# Designing a minibinder against DNA polymerase subunit beta

The target is DNA polymerase subunit beta from Spirosoma.

Target sequence: MKTPTKPAINPAIEPIVREFKAALQDLYGDRLREVVLYGSYARGDYHDESDIDLMVVLNDERINTITEVFRLSDLTMNVILQYGKAISPLPVEARKYATSLMPVYQNARKEGFIL

Starting binder sequence: EEEKKKKKERKLRKMMYFQFLFSSVFKYYVTFEEDLEALEEKDDEDIEEDEEEEEEELEEILILMEELAEMMKKFQ

Modelled complex:
Amino acid sequence: MKTPTKPAINPAIEPIVREFKAALQDLYGDRLREVVLYGSYARGDYHDESDIDLMVVLNDERINTITEVFRLSDLTMNVILQYGKAISPLPVEARKYATSLMPVYQNARKEGFIL
Amino acid sequence: EEEKKKKKERKLRKMMYFQFLFSSVFKYYVTFEEDLEALEEKDDEDIEEDEEEEEEELEEILILMEELAEMMKKFQ
Repeated sequence: MKTPTKPAINPAIEPIVREFKAALQDLYGDRLREVVLYGSYARGDYHDESDIDLMVVLNDERINTITEVFRLSDLTMNVILQYGKAISPLPVEARKYATSLMPVYQNARKEGFIL
Repeated sequence: EEEKKKKKERKLRKMMYFQFLFSSVFKYYVTFEEDLEALEEKDDEDIEEDEEEEEEELEEILILMEELAEMMKKFQ
């Protein structure tokens, strides 16, 4: 669906999130379903110290969030050190992301940009 | 001299890694705790299942944060 009314991704962070997604593709391969930019950078109400919030949606039936946070940590730290921007990836399996009533997932579905 | 500098640099990177990990895990804890508070007033079986699942994750997260804090003390 094409919707020109959504805010554009901030040009200052777009190369960063694109590079991070590419690294996620290398790390996860076919487990990676999609990466969704959400939070203040998706809404447009970010400030200089705002985290770049990314949902990392995985095709797995179930994941352990802590396990995936450890798997992501070296990649995430390297990108943060390279660009000086805080990135907060949140791994989640596709079924939970699609159906969960937890506000973090509802808000990402409502406001997020699929990268 | 350069070998000592490299060893100090590796130790610093390990300390930064654990501090980063703690900050990341702490953000997840806060996010999920706030979401669970938002769900408290609903009496819905589907919400109860989400709550139980996230409460289990919060427990694991809290244990990990305590372990990371102890490891960071060793780098002082």

All structures and binding effects described here are computed predictions, and however plausible, none has been measured.

## Trial 1

Q: The starting binder is the first template, the best design so far. What does F20→V in its first helix do?

A: The modelled interaction gets stronger, and V20 joins the template. F20 lay against target S73, T76, M77 and I80, while the smaller valine keeps only T76 and M77. Further along, binder F32 gains contact with target V104 and Y105, so shedding the ring may let the helix settle better.

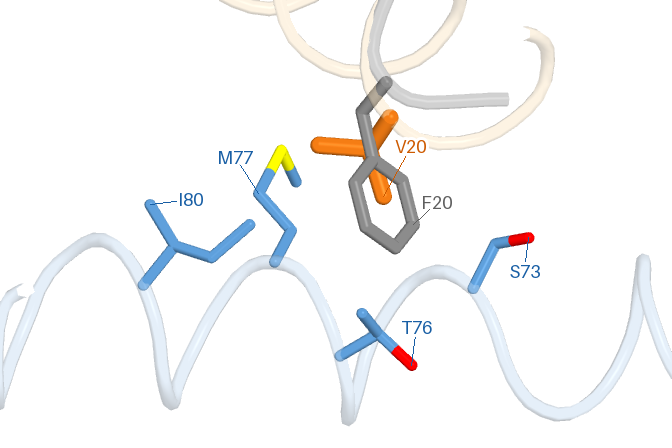
F20→V beside target S73, T76, M77 and I80, with the old side chain gray, the new one orange and target residues blue. Throughout, dashed lines are the polar contacts of just the one model drawn; the description keeps to bonds found in a majority of the models.

## Trial 2

Q: What follows from D35→L in the first helix, with E57→D and E60→D in the second?

A: The modelled interaction becomes much weaker, and the template stays. No reliable bound arrangement emerges. Binder D35 had hydrogen-bonded to the backbone of target V104, which a leucine side chain cannot do, whereas both glutamates only grazed the target. That makes D35→L the likeliest cause, though it is not tested alone.

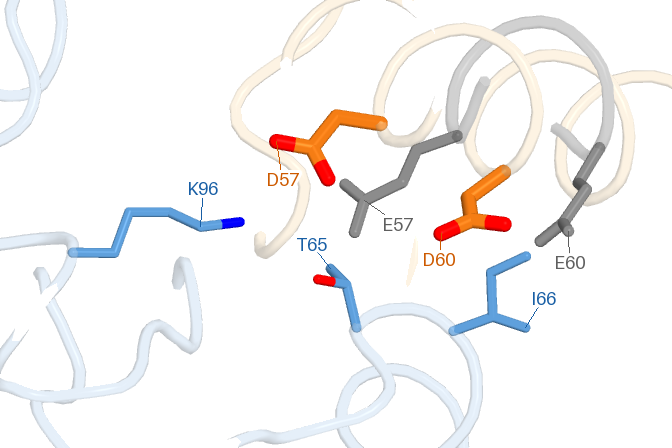
E57→D and E60→D, overlaid on the template's pose, near target T65, I66 and K96.

## Trial 3

Q: How does the binder fare with M16→N in the first helix?

A: Its modelled interaction gets weaker, so M16 stays. Methionine rests against target L81, but the shorter, polar asparagine finds no lasting partner, and binder F32 also loses target V104. This position seems to need nonpolar reach.

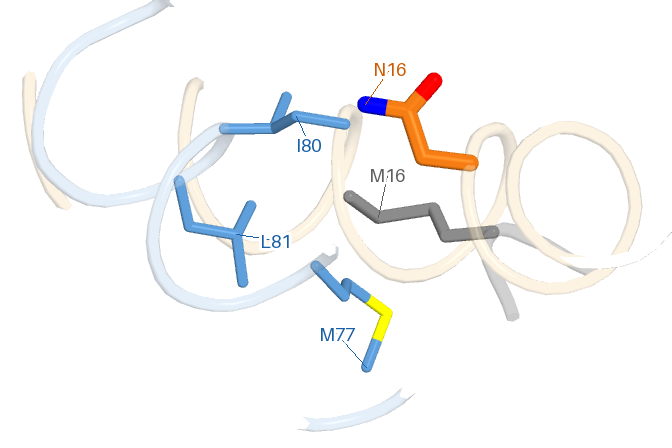
M16→N near target M77, I80 and L81.

## Trial 4

Q: What happens with R13→Y and L64→I, one in each helix?

A: The modelled interaction holds about level, and neither change is kept. Y13 meets target M77 as arginine did, and I64 covers target I66 and F70 as leucine did. Elsewhere, a new hydrogen bond from binder Y17 to target S73 may offset the contacts binder F32 loses.

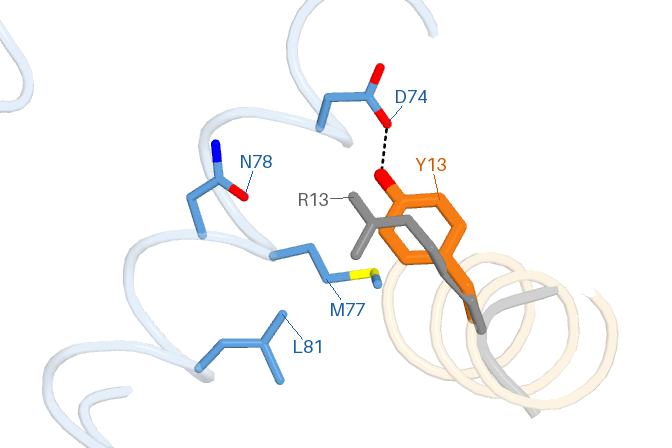
R13→Y near target D74, M77, N78 and L81.

## Trial 5

Q: What comes of placing two glutamines, F32→Q and E57→Q?

A: There is little difference in the modelled interaction, and the template stands. F32 sat against target L90, M102, V104 and Y105, while Q32 only brushes the last three. Q57 remains marginal beside target T65. New contacts from binder Y28 to target I66 and binder D35 to target V104 may compensate for the missing ring.

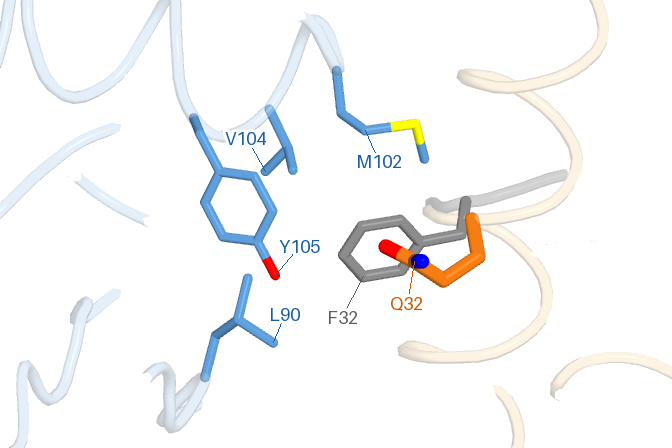
F32→Q among target L90, M102, V104 and Y105.

## Trial 6

Q: How do L21→I, S24→N and E57→L act together?

A: The modelled interaction gets much stronger, and all three enter the template. I21 keeps target F70 and adds S73. N24 trades serine's light touch on target V69 for light touches on T76, I87, S88 and P89. L57 settles against target T65 and I66, a largely nonpolar patch that plausibly suits it better than glutamate. Binder Y28 also gains hydrogen bonds to the backbone of target P89 and L90. No single change can claim the gain.

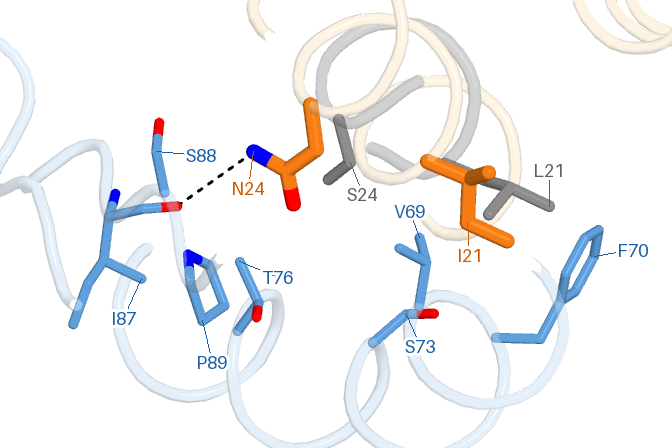
L21→I and S24→N near target V69, F70, S73, T76 and I87 to P89.

## Trial 7

Q: What is the effect of N24→V with L64→E?

A: A much weaker modelled interaction results, and both are discarded. V24 leans on target V69, leaving the I87 to P89 stretch. E64 still lies against target I66 and F70, but now brings a charge to greasy side chains. That mismatch could be costly, although the valine may share the blame.

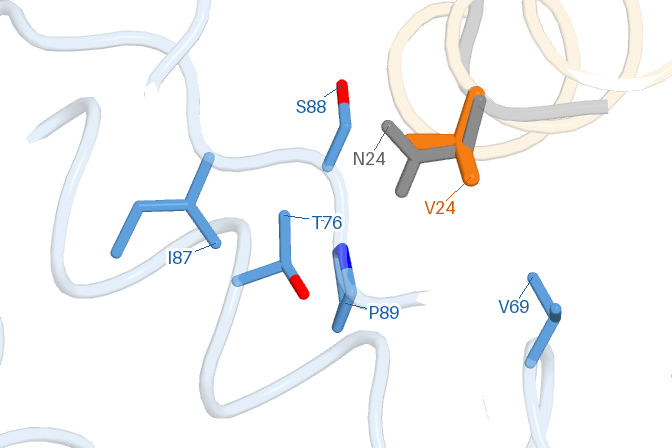
N24→V near target V69, T76, I87, S88 and P89.

## Trial 8

Q: What about the neighbouring changes N24→L and V25→I?

A: The modelled interaction is essentially unchanged, so the template remains. L24 fits against target V69, S88 and P89 more closely than asparagine did, while I25, like valine, only skims V69. Position 24 evidently can hold a nonpolar residue, but the added contact brings no clear benefit.

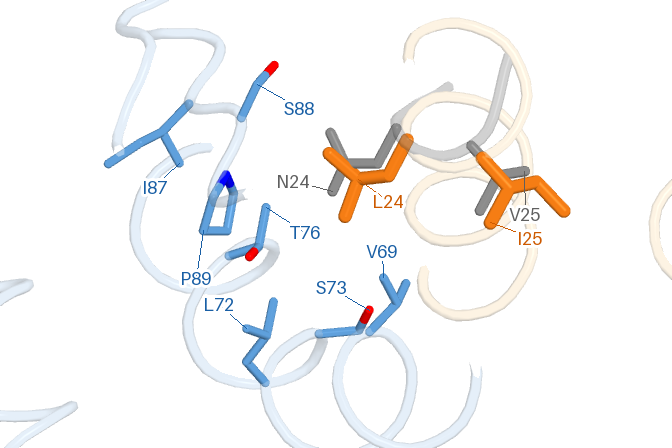
N24→L and V25→I near target V69, L72, S73, T76 and I87 to P89.

## Trial 9

Q: What does E2→Y do at the start of the first helix?

A: It leaves the modelled interaction about the same and is not kept. Neither side chain holds on to the target. A hydrogen bond appears between binder R13 and target N78, without evident effect.

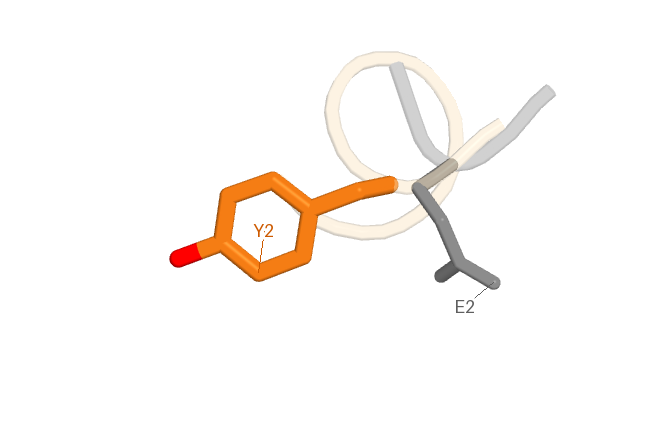
E2→Y, with no target residue close enough to draw.

## Trial 10

Q: Where do V20→M, D35→W and I61→L take the design?

A: The modelled interaction weakens sharply, and none is carried forward. The binder has no dependable placement, so its new contacts cannot be read. Previously, V20 sat on target T76 and M77, and I61 grazed target I66. Replacing D35 again removes its hydrogen bond to target V104, a possible cause, though added bulk at position 20 could matter too.

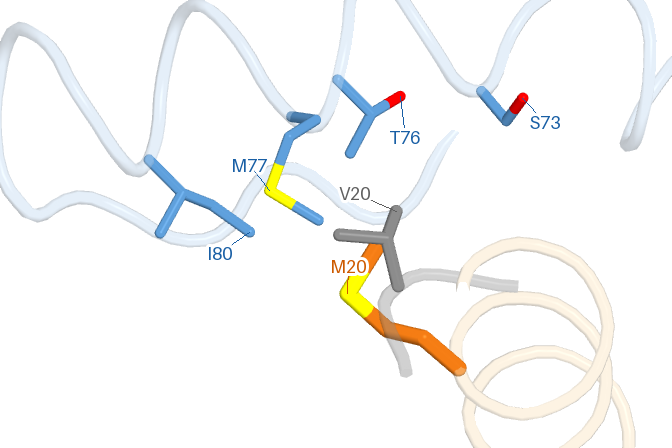
V20→M near target S73, T76, M77 and I80.

## Trial 11

Q: How does L57→I in the second helix compare with the template?

A: The modelled interaction gets weaker, and L57 is retained. Leucine lies against target T65 and I66, whereas isoleucine loses I66 and only brushes T65 and K96. Branching nearer the backbone probably fits this patch less well. A new salt bridge from binder R13 to target D74 does not make up the difference.

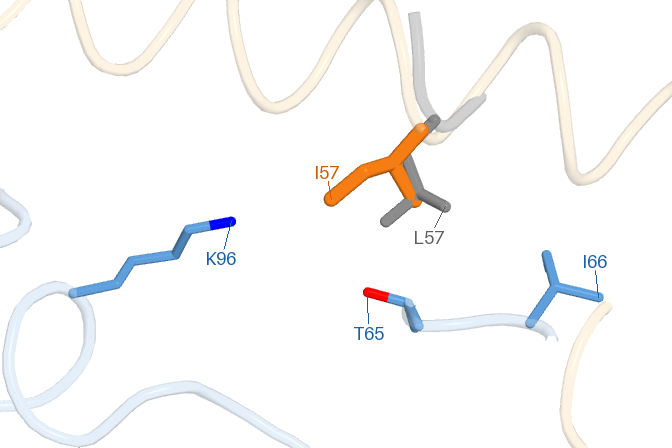
L57→I near target T65, I66 and K96.

## Trial 12

Q: What happens when N24→F is made alone?

A: The modelled interaction gets much weaker, so N24 stays. The ring presses on target T76, S88 and P89, which asparagine barely reached, and binder Y28 loses target S88. Since leucine is tolerated here in trial 8, the problem is probably the ring's size and rigidity. Closer contact need not mean a better fit.

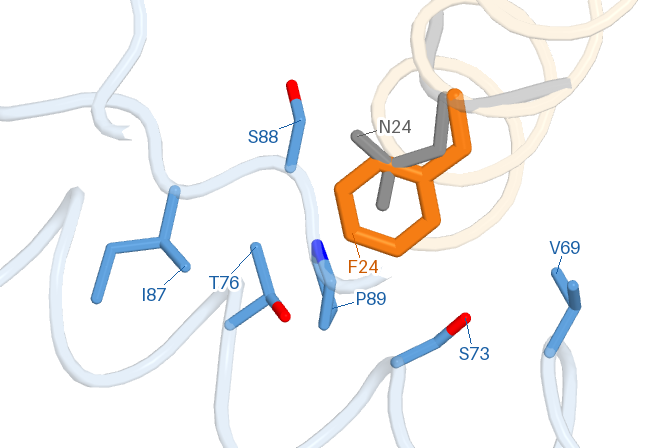
N24→F near target V69, S73, T76, I87, S88 and P89.

## Trial 13

Q: What results from D35→S, L39→K and E54→T?

A: The modelled interaction turns far weaker, and the template is unchanged. No trustworthy complex is predicted. Binder D35, L39 and E54 all touched target M102, with D35 also bonding to the V104 backbone and E54 pairing with target K96. Shortening both acids and putting a charge beside target M102 and P103 may disrupt this whole region, but the effects cannot be separated.

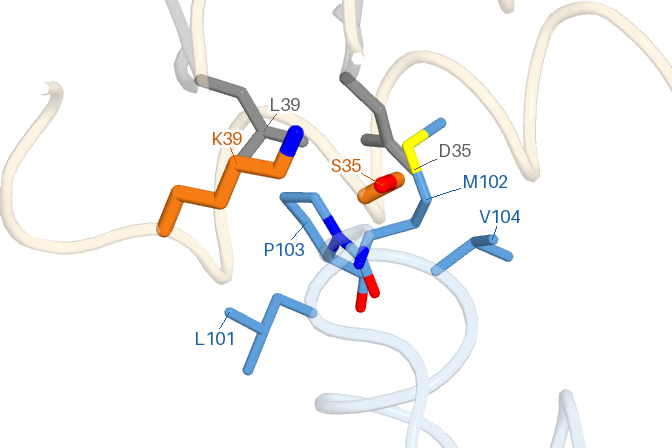
D35→S and L39→K, overlaid on the template's pose, beside target L101 to V104.

## Trial 14

Q: What do Y17→R and V25→L do in the first helix?

A: Together they make the modelled interaction stronger, and both join the template. Y17 simply rested on target F70 and S73. R17 forms a salt bridge with target D74 and hydrogen bonds to S73 and the F70 backbone, a good match for its long, positive side chain. L25 reaches target V69, which valine hardly touched. Binder N24 gains a hydrogen bond to the target P89 backbone, while binder Y28 loses its bonds to P89 and L90. Either change, or both, could be responsible.

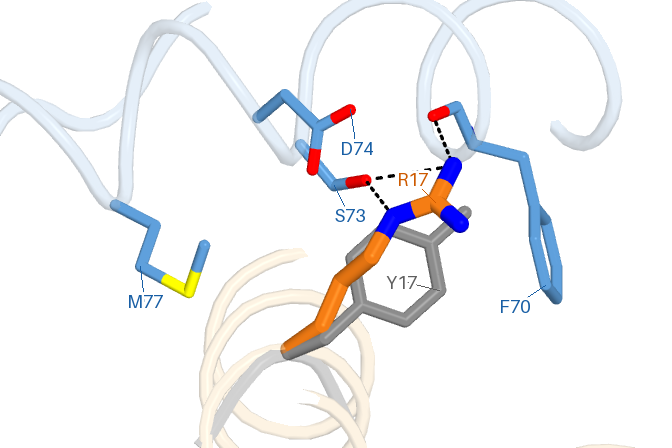
Y17→R beside target F70, S73, D74 and M77.

## Trial 15

Q: How does the second helix take I47→F?

A: The modelled interaction hardly moves, and I47 stays. Both side chains lie against target L101. The ring adds no new partner, and binder L39 loses its own contact with L101.

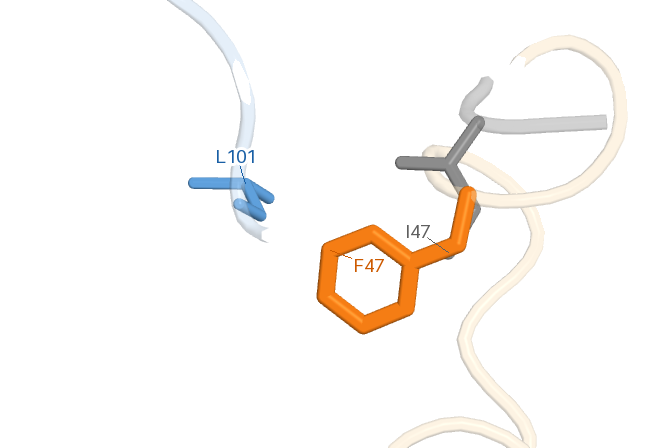
I47→F beside target L101.

## Trial 16

Q: What does L39→M do in the first helix?

A: The modelled interaction stays much as it was, so the template keeps L39. Methionine covers target L101, M102 and P103 just as leucine does, suggesting that this nonpolar loop accepts either shape.

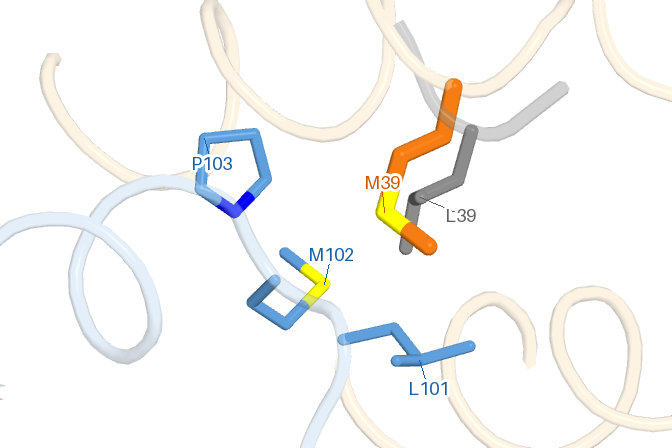
L39→M beside target L101, M102 and P103.

## Trial 17

Q: What is the outcome of Y28→I, F32→W and D35→W?

A: The modelled interaction becomes far weaker, and all three are dropped. I28 keeps target L90 but loses T65. W32 retains only target M102, giving up L90, V104 and Y105. W35 rests on target M102 and P103 without aspartate's hydrogen bond to V104. Two tryptophans a turn apart may be too bulky to let the helix lie close.

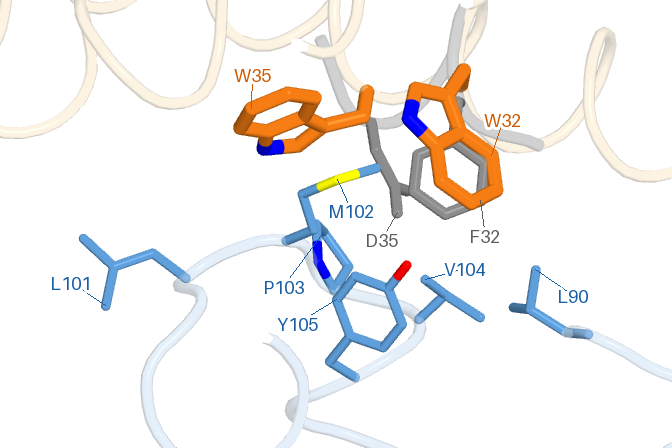
F32→W and D35→W near target L90 and L101 to Y105.

## Trial 18

Q: What follows from D35→E with L36→A?

A: The modelled interaction gets weaker, and the template holds. E35 preserves the hydrogen bond to the target V104 backbone, but A36 barely reaches target M102, where leucine made firm contact. Binder N24 also loses its bond to target P89. Lost nonpolar cover may explain the decline, though the longer acid could contribute.

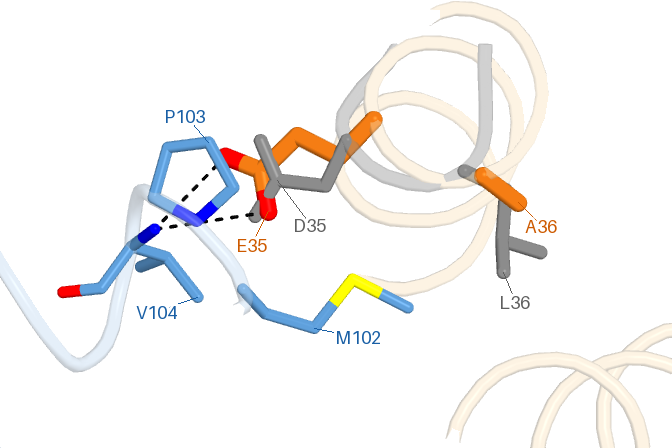
D35→E and L36→A beside target M102, P103 and V104.

## The final design

The best design is the template from trial 14, carrying Y17→R, F20→V, L21→I, S24→N, V25→L and E57→L. Its modelled interaction is much stronger than the starting binder's, and its interface is predicted with confidence.

Final binder sequence: EEEKKKKKERKLRKMMRFQVIFSNLFKYYVTFEEDLEALEEKDDEDIEEDEEEEEELLEEILILMEELAEMMKKFQ

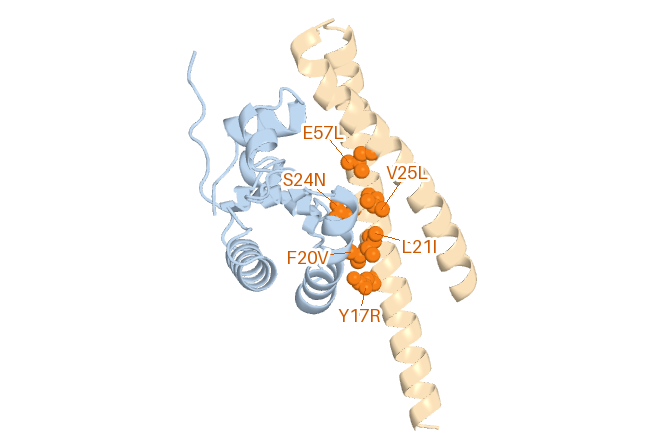
The final complex, with the target pale blue, the binder pale orange and side chains that differ from the start as orange spheres.

## What this target wants from a binder

Along the target helix from V69 to L81, the predictions favor moderately sized nonpolar side chains: binder M16 on target M77 and L81, V20 on S73, T76 and M77, I21 on F70, and L25 on V69. Binder R17 complements target D74. Avoid asparagine at 16, and prefer valine to phenylalanine at 20.

Near the target strands, binder N24 bonds to the P89 backbone. Leucine appears tolerable at 24, but phenylalanine does not. Binder K27 pairs with target D51 and D53, though it is never varied, and binder Y28 rests on target T65 and L90.

At target L101 to Y105, the predictions favor keeping binder D35, bonded to the V104 backbone, with nonpolar cover from binder F32, L36, L39 and I47. Every variant replacing D35 has a weaker modelled interaction, although each also carries other changes. Positions 39 and 47 accept nonpolar alternatives, and even 32 tolerates glutamine in one combination, whereas tryptophan at 32 or 35 is suspect.

Around target T65, I66 and F70, the predictions favor binder L57 over isoleucine, supported by nonpolar residues at 61 and 64, with a charge at 64 probably best avoided.